Residue replacements in a nanobody modelled against a DUF7691 protein

The target was the DUF7691 domain-containing protein of Parenemella sanctibonifatiensis.

Target sequence: MAQVKLYAVPLGEVQGLFGARPDVAERVRAMTADLIAAKPKRRVFFAGDQTRTPVPPQEFEPSQHDVEAILAGRYPAPDRIVPAWLLLEQVLAGISRARHVTPLPDTADPVGSLDFALAAAGVGAEHGLRHLLDASAELPTHAPRRVRVGCVPADHARAMATSWASASLAEGPIRQAVTALAGWLTAVFGPDGRDSSDVDLLAILHP

Starting nanobody, numbered sequentially and not by an antibody scheme: QVQLVESGGGLVQPGRSLRLSCAASGYTISNSSMAWYRQAPGKQRELVASIMSLGKLYYADSVKGRFTISRDNGKNTVYLQMNSLKPEDTAVYYCNVGLSDYWGQGTQVTVSS

The two are predicted to dock like this:
């Protein structure tokens, strides 16, 4: 089931992770240390019952090498894209001013289904979820296959919040997703939101 | 516009305590990543402590167990409680928001007998 993650974060801070200043690099190393230290437990059996199978080193787990590659501004090799991405999302969770995750409707095209309902309720296409996901964040890295990343400035996010808040939708999973997203967008970027002019809306679609 | 004002530094004897404050304006710190750094003369600036957006805490090994970072959302202020101060803690202390290039002017801490 697809889900969308939303972050309120200055895009420049996210872009600055890649080729980071020394002070930023020190923070990133601190933020990622626990994730790197985590290891799967190995199964140990009596002799002759099962073979001890070591966890393959570093192919699927984030490592300090992956952190240092990000900080140096180096693109990951194909087999390091997923571990590097996990580290990036860890850092996003640590620096964003607000975060939200919601599942999307269980359809063949969840983004399209949501946007169709919004359009039928009068929301312009520029304020739809696909527009957000298509607005490149210009991150100097590779996202995993089928992961989509988009970013819009705060004033665009505020317009989305206003438009979605007035949309009248039929009861069901689409309305539940829109209600959750609109509620969060309003709380972060709406008129009563604290000064949001220094953050952007960053979205990550996980298929 | 984000502004950061540090205070609370001073001259103290070893073993004593100080509490540093960083008051923010133009920025809501309750959901923010905030950090304290320090720089001694002739040395590189180093991370001392941070509090991440979701509340996770970090301390440099040299200060673990002696320093505590905290925030007061009502005062929009982050603190660094520094106990059992040592001469090695002598430095200018800076606060920083997010991963930005916004810094306060710093506050001097001198630990000397």
């Amino acid at each position: 089931m697809a889900q969308v993650k939303l972050y309120a974060v200055p895009l420049g801070e996210v872009q600055g992770l890649f080729g980071a200043r020394p002070d930023v690099a020190e923070r990133v190393r601190a933020m990622t240390a626990d994730l790197i230290a985590a290891k799967p437990k190995r199964r140990v059996f009596f002799a002759g019952d099962q073979t001890r199978t070591p966890v393959p080193p570093q192919e699927f787990e984030p490592s300090q090498h992956d952190v240092e590659a990000i900080l140096a501004g180096r693109y990951p090799a194909p087999d390091r894209i997923v571990p590097a991405w996990l580290l990036l999302e860890q850092v996003l969770a640590g620096i964003s001013r607000a975060r939200h995750v919601t599942p999307l409707p269980d359809t063949a095209d969840p983004v399209g289904s949501l946007d169709f309902a919004l359009a039928a309720a009068g929301v312009g296409a520029e304020h739809g979820l696909r527009h957000l996901l298509d607005a490149s964040a210009e991150l100097p890295t590779h996202a995993p296959r089928r992961v989509r990343v988009g970013c819009v400035p705060a004033d665009h996010a505020r317009a989305m919040a206003t438009s979605w808040a007035s949309a009248s939708l039929a009861e069901g999973p689409i309305r539940q997703a829109v209600t959750a997203l609109a509620g969060w967008l309003t709380a972060v970027f709406g008129p009563d939101g604290r000064d949001s002019s220094d953050v952007d809306l960053l979205a990550i679609l996980h298929p | 516009q984000v502004q950061l004002v540090e205070s609370g530094g001073g001259l103290v004897q070893p073993g004593r305590s100080l509490r540093l404050s960083c008051a923010a304006s133009g920025y809501t710190i309750s959901n923010s990543s905030m950090a304290w750094y320090r720089q001694a003369p002739g040395k590189q600036r180093e991370l001392v402590a941070s509090i991440m957006s979701l509340g996770k805490l970090y301390y440099a090994d040299s200060v673990k167990g002696r320093f505590t970072i905290s925030r007061d959302n009502g005062k929009n202020t982050v603190y660094l409680q520094m106990n059992s101060l040592k001469p090695e803690d002598t430095a200018v202390y800076y606060c920083n928001v997010g991963l930005s290039d916004y810094w306060g002017q710093g506050t001097q801490v001198t630990v000397s007998s």

All structures and outcomes below were computed, and none was confirmed by experiment.

The first variant changed binder Tyr27 to Asp, Tyr58 to Trp and Leu99 to His. In the starting design, the initial reference, the tyrosines lay against target Arg97 and Ala30 respectively, while Leu99 in CDR3 nestled among target Glu13, Val24, Arg27 and Ile95. Carrying these replacements, the binder was greatly impaired in predicted binding and could not be placed reliably. Polar histidine may have suited leucine's partly hydrophobic site poorly, although its effect was not isolated.

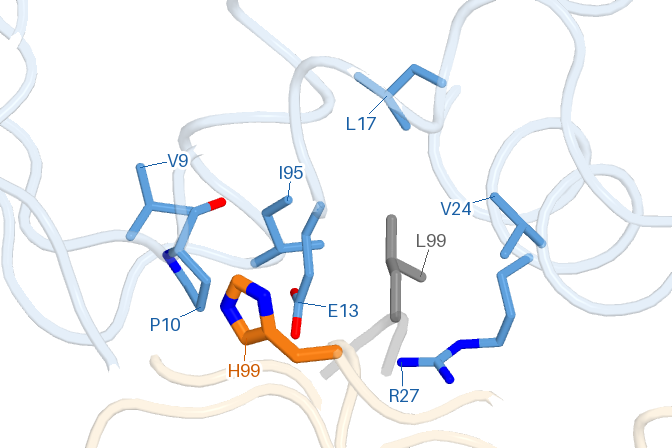
Leu99 to His on the reference pose, with the old side chain gray, the new one orange and target residues, including Glu13, Val24, Arg27 and Ile95, blue. Here and below, any dashes link polar atoms that lie close in one sampled model; some don't hold up in repeat predictions, and the text doesn't count them.

Binder Asp101, a CDR3 residue resting against target Arg21, was next changed to Ala. Put simply, the binder was predicted to stick more tightly, and it became the reference. Alanine only grazed Arg21, but the backbone of binder Leu99 gained a hydrogen bond to that arginine, which may have outweighed the lost packing.

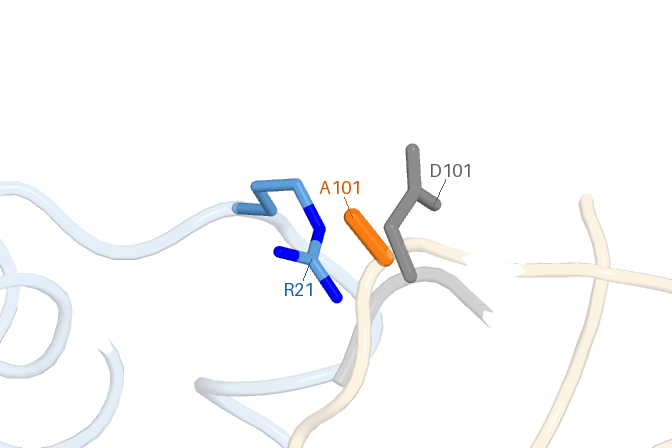
Asp101 to Ala beside target Arg21.

In CDR2, binder Leu54, which leaned on target Arg99, was replaced by Gly. This variant was predicted to be looser than the reference. Glycine kept no steady contact with the target, so the loss of leucine's packing was a plausible cause.

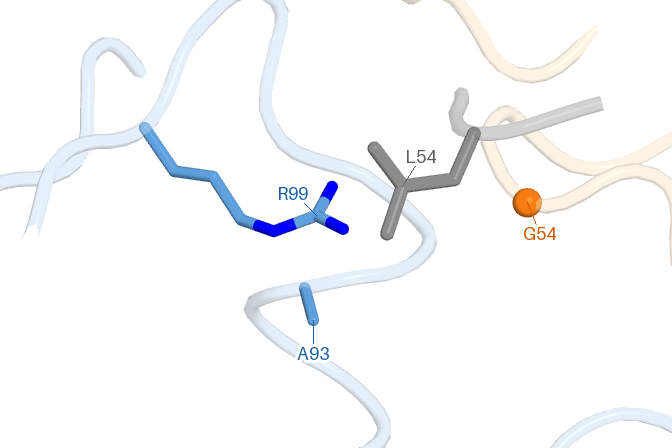
Leu54 to Gly near target Ala93 and Arg99.

Another variant combined Ser32 to Asn, Ser33 to Gly and Leu99 to Ile. Binder Ser32 had brushed target Arg97, Ser33 had hydrogen-bonded to target Arg27, and Leu99 had supplemented its packing with backbone bonds to target Glu13 and Arg21. The modelled interaction was severely weakened, and no dependable arrangement emerged. Losing the Ser33 hydroxyl or moving the branch point of residue 99 could have been responsible.

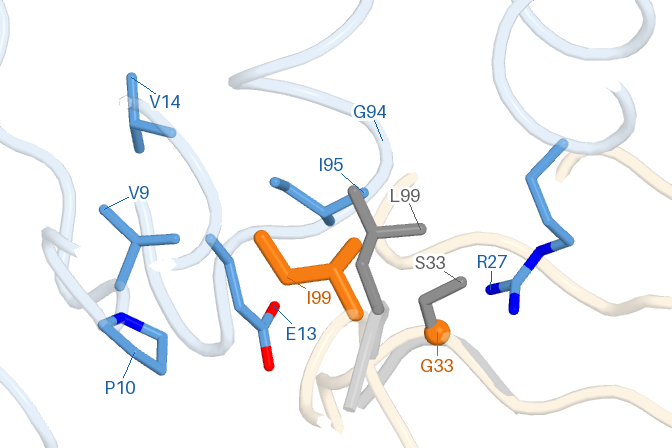
Leu99 to Ile and Ser33 to Gly on the reference pose, near target Glu13, Arg27 and Ile95.

Binder Lys56 in CDR2, which formed a salt bridge with target Asp34, was changed to Thr. With threonine, predicted binding fell far below that of the reference. The short, neutral side chain found no lasting partner, and binder Ser53 lost a hydrogen bond to target Gly94. New packing of binder Asn31 on target Arg97 and binder Met52 on target Gly94 apparently could not replace the charge pair.

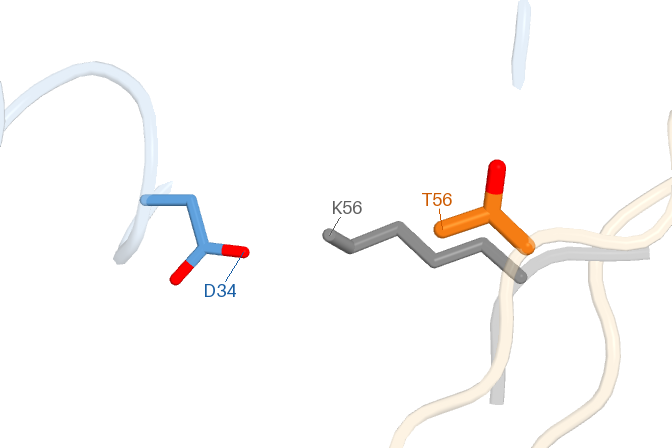
Lys56 to Thr beside target Asp34.

Binder Tyr27 in CDR1, now both packed and hydrogen-bonded against target Arg97, was replaced by Phe. The binder was expected to stick much as before, and the reference was retained. Phenylalanine only skimmed target Arg97 and Asp195, suggesting that the tyrosine's contacts contributed little.

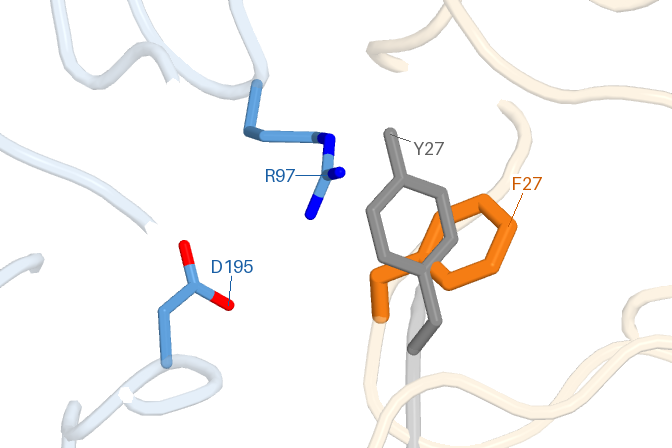
Tyr27 to Phe near target Arg97 and Asp195, with the reference laid onto the new pose.

Met34 to Leu, Met52 to Phe and Leu54 to Gly were then made together. These binder residues had, respectively, grazed target Arg27, rested on target Met31 and leaned on target Arg99. The variant was predicted to be tighter and became the reference. Leu34 remained marginal and Gly54 made no steady contact, but Phe52 spread across target Arg27, Ala30, Met31 and Gly94. Binder Ser32 and Tyr37 gained hydrogen bonds to target Arg97 and Arg27 respectively, and binder Ser53 settled against target Ile95, while binder Leu99 lost its bond to target Arg21. The aromatic ring's broader coverage of the target helix was a plausible explanation, but no single replacement could be credited.

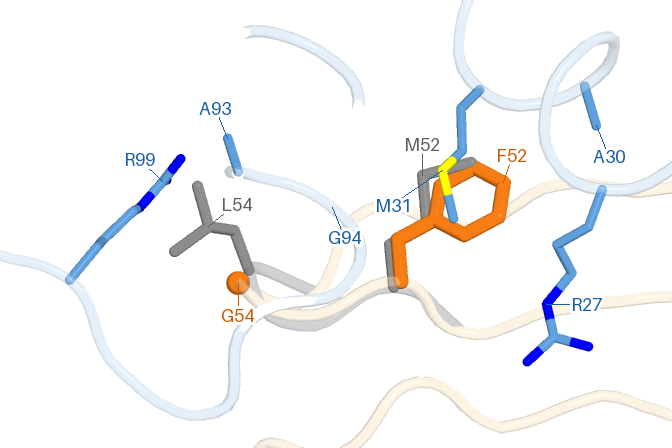
Met52 to Phe and Leu54 to Gly near target Arg27, Ala30, Met31, Gly94 and Arg99.

Binder Ala101, by now in faint contact with target Glu13, was returned to Asp. In this variant the computed interaction was strengthened, making it the new reference. Aspartate packed against target Arg21 and formed a salt bridge absent from the starting design. Binder Leu99 regained its bond to that arginine, while binder Phe52 lost its packing on target Gly94. Since removing this aspartate had earlier helped, its value probably depended on whether the surrounding structure let the charges pair.

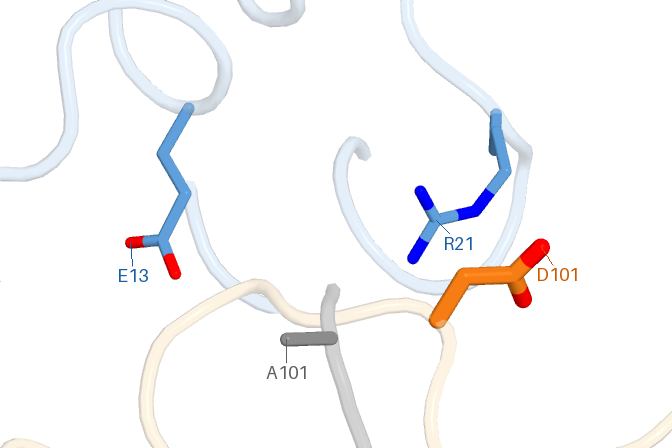
Ala101 to Asp near target Glu13 and Arg21.

The next variant joined Leu34 to Ile, Ser53 to Gly and Gly98 to Arg. Binder Leu34 had scarcely reached target Arg27, to which the Gly98 backbone was hydrogen-bonded, and binder Ser53 had bonded to the backbone of target Gly94 and Ser96. Carrying all three, the binder was badly impaired in predicted binding, and its position was uncertain. Lost serine bonds and a positive charge beside target Arg27 were both possible causes.

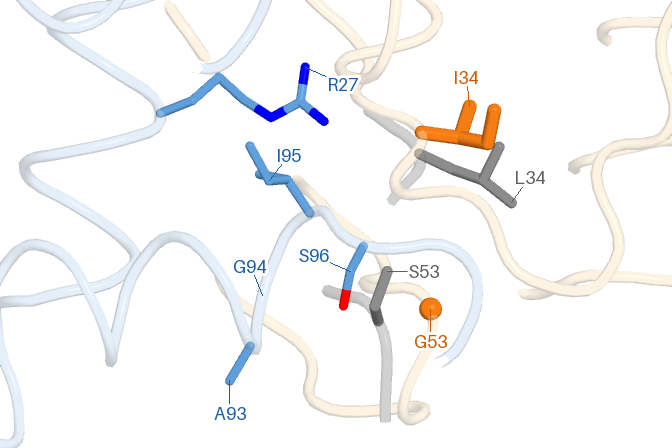
Ser53 to Gly and Leu34 to Ile on the reference pose, near target Arg27, Gly94, Ile95 and Ser96.

Tyr27 to His, Gly98 to Tyr and Leu99 to Phe altered one binder contact with target Arg97 and two with target Arg27. The binder was predicted to stick far less tightly, and no trustworthy complex was obtained. Two adjacent aromatic rings may have overcrowded the place where the CDR3 backbone met the target.

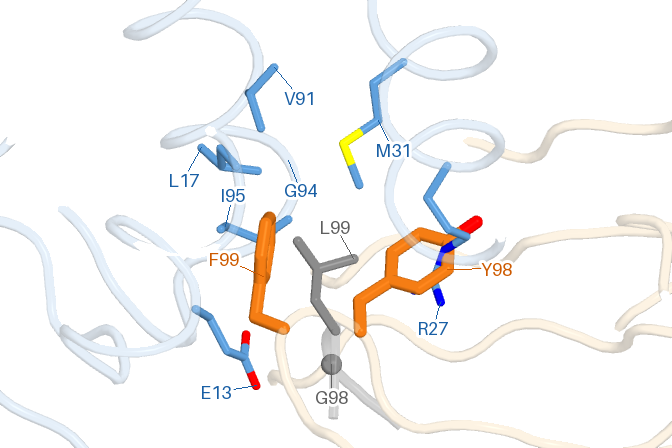
Leu99 to Phe and Gly98 to Tyr on the reference pose, near target Glu13, Leu17, Arg27 and Ile95.

Ser33 to Ala, Leu34 to Ala and Leu99 to Gly changed binder residues that had met target Arg27 through a hydrogen bond, a glancing touch and packing, respectively. The prediction was for a much looser binder than the reference, without a well-defined placement. Stripping away the Ser33 hydroxyl and the Leu99 side chain probably left that arginine poorly supported, although the effects could not be separated.

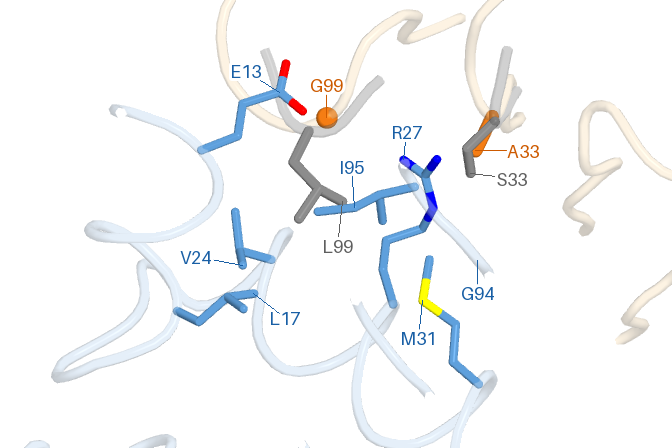
Leu99 to Gly and Ser33 to Ala on the reference pose, near target Glu13, Val24, Arg27 and Ile95.

Binder Ser33, the CDR1 hydrogen-bond partner of target Arg27, was then changed alone to Glu. The modelled interaction was greatly weakened. Glutamate nevertheless formed a salt bridge with Arg27 and packed against it and target Met31, while binder Ser53 lost its packing on target Ile95. The contacts did not readily explain so large a loss, but the site may have been too cramped for a long, charged side chain.

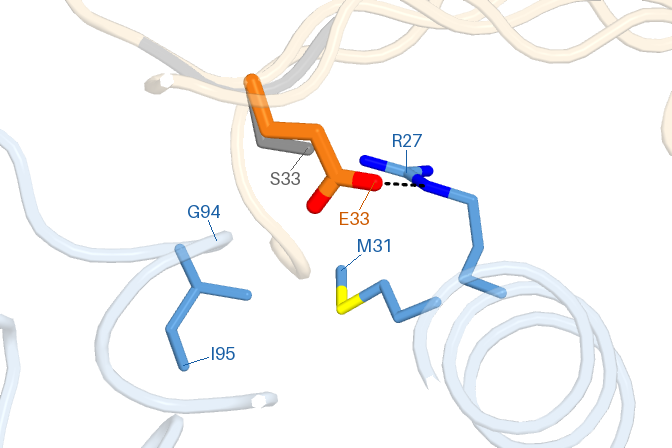
Ser33 to Glu near target Arg27, Met31, Gly94 and Ile95.

Binder Asn96 in CDR3, also hydrogen-bonded to target Arg27, was replaced by Tyr. With this replacement, predicted binding was severely impaired, and the binder had no reliable position. The bulky ring probably could not fit where the compact amide had met the arginine.

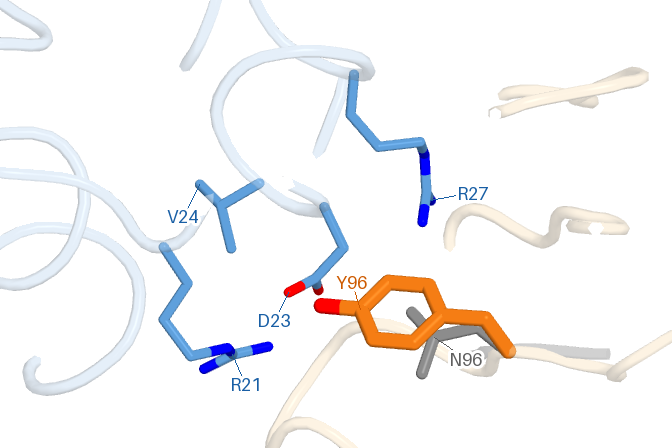
Asn96 to Tyr on the reference pose, near target Asp23, Val24 and Arg27.

Gly98 to Arg was next made by itself, where the binder backbone bonded to target Arg27. In short, the binder was expected to hold far less tightly. Its contacts could not be established, but crowding and repulsion between the two arginines were likely causes.

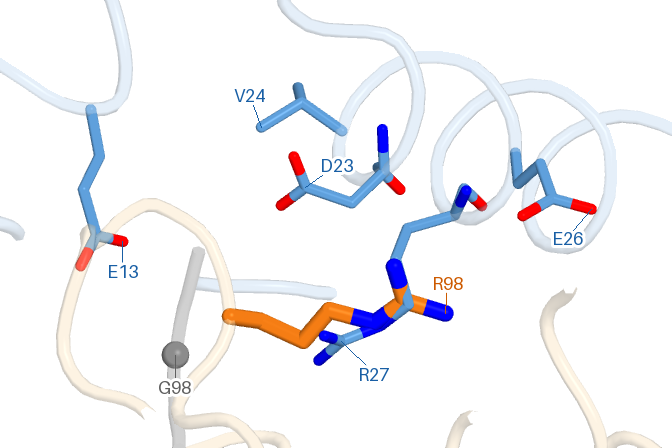
Gly98 to Arg on the reference pose, near target Glu13, Val24 and Arg27.

A further variant combined Leu34 to Ala, Ser100 to Gly and Asp101 to Arg. Binder Leu34 had lightly touched target Arg27, while Ser100 and Asp101 had held target Arg21 by a backbone hydrogen bond and a salt bridge. The variant was computed to be much looser than the reference, and its placement was doubtful. Reversing the charge facing Arg21 may have contributed, as may a more flexible loop or a cavity at binder position 34.

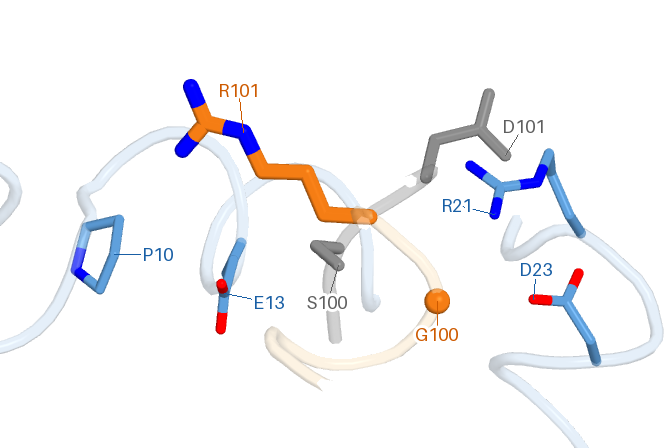
Ser100 to Gly and Asp101 to Arg near target Glu13, Arg21 and Asp23.

Binder Tyr58 in CDR2, which lay on target Ala30, was changed to Phe. The predicted interaction was preserved, and the reference stood. Phenylalanine covered the same alanine, implying that the hydroxyl was dispensable at this nonpolar contact.

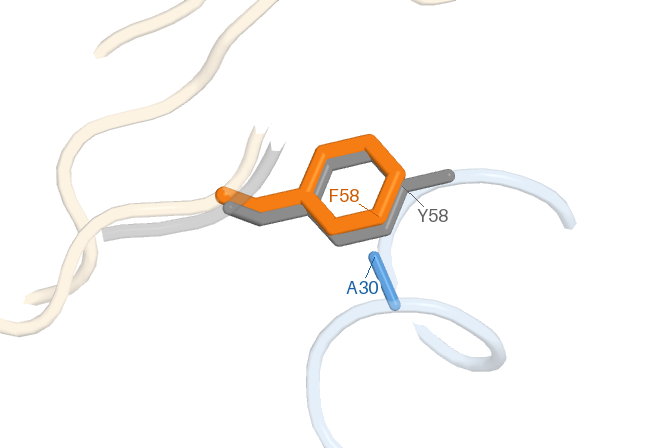
Tyr58 to Phe beside target Ala30.

Binder Asn96, whose amide bonded to target Arg27, was also changed to Phe. Carrying phenylalanine, the binder was heavily impaired in computed binding and could not be positioned with confidence. The resemblance to the tyrosine result pointed to ring bulk or loss of the amide as the cause.

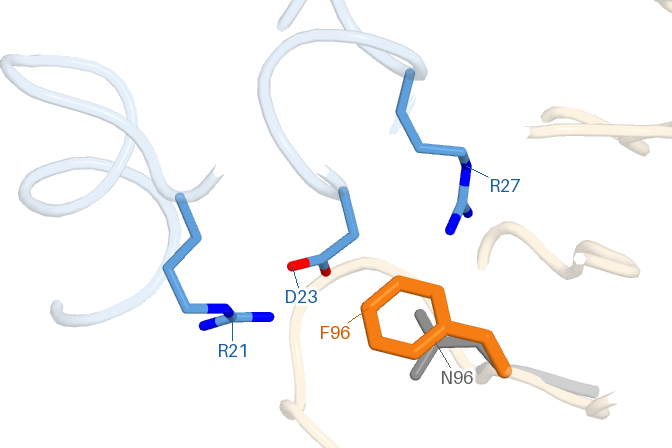
Asn96 to Phe on the reference pose, near target Arg21, Asp23 and Arg27.

Binder Ser32 in CDR1, hydrogen-bonded to target Arg97, was replaced by Gly. Put simply, the binder was predicted to stick about as well as the reference, which was kept. Glycine hardly reached Arg97, but binder Asn31 now packed there and binder Phe52 met target Gly94, perhaps offsetting the lost bond.

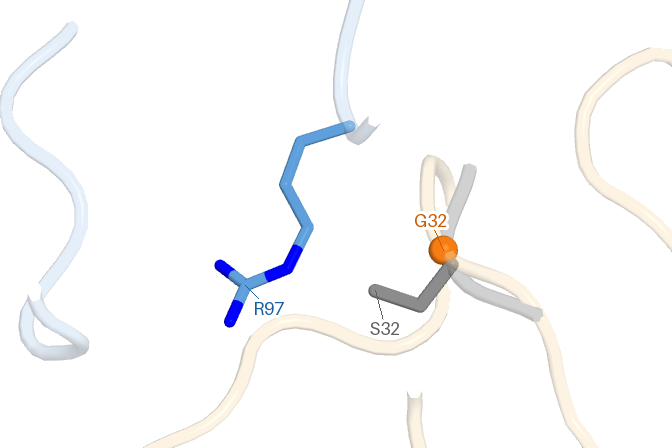
Ser32 to Gly beside target Arg97.

The best design overall carried Met34 to Leu, Met52 to Phe and Leu54 to Gly, with Asp101 restored, and was predicted to bind far better than the starting nanobody through a confidently modelled interface.

Its sequence was: QVQLVESGGGLVQPGRSLRLSCAASGYTISNSSLAWYRQAPGKQRELVASIFSGGKLYYADSVKGRFTISRDNGKNTVYLQMNSLKPEDTAVYYCNVGLSDYWGQGTQVTVSS

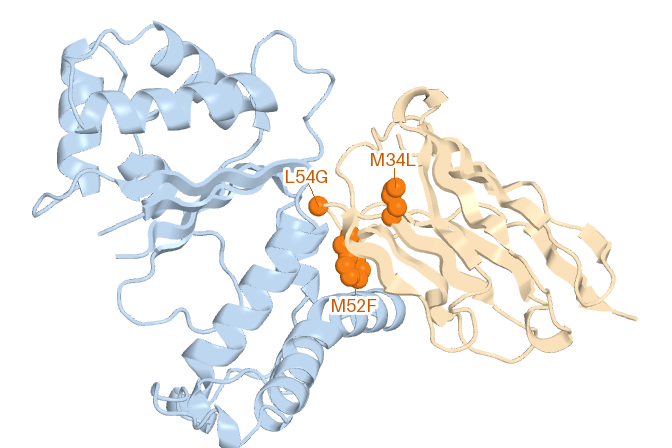
The final complex, with the target pale blue, the binder pale orange and side chains differing from the start as orange spheres.

Taken together, the predictions favored a binder that surrounded target Arg27 with compact hydrogen-bond partners, namely Ser33, Ser50, Asn96 and the backbone of Gly98. Binder Leu99 supplied hydrophobic packing against target Val24 and Ile95, and every variant replacing it fared far worse, although it was never changed alone. Framework Tyr37, Leu47 and Trp103 also met the target but were not varied.

Beyond this centre, the predictions favored complementary charges, with binder Lys56 facing target Asp34 and binder Asp101 facing target Arg21, provided that salt bridge could form. The preferred design also placed Phe52 over target Ala30 and Met31, and Ser53 against the backbone of target Gly94 and Ser96. Either Tyr or Phe served at binder positions 27 and 58, and Ser or Gly at 32. The models argued most clearly against giving up the lysine at binder position 56 and against large side chains at 33, 96 or 98, even one offering target Arg27 a salt bridge.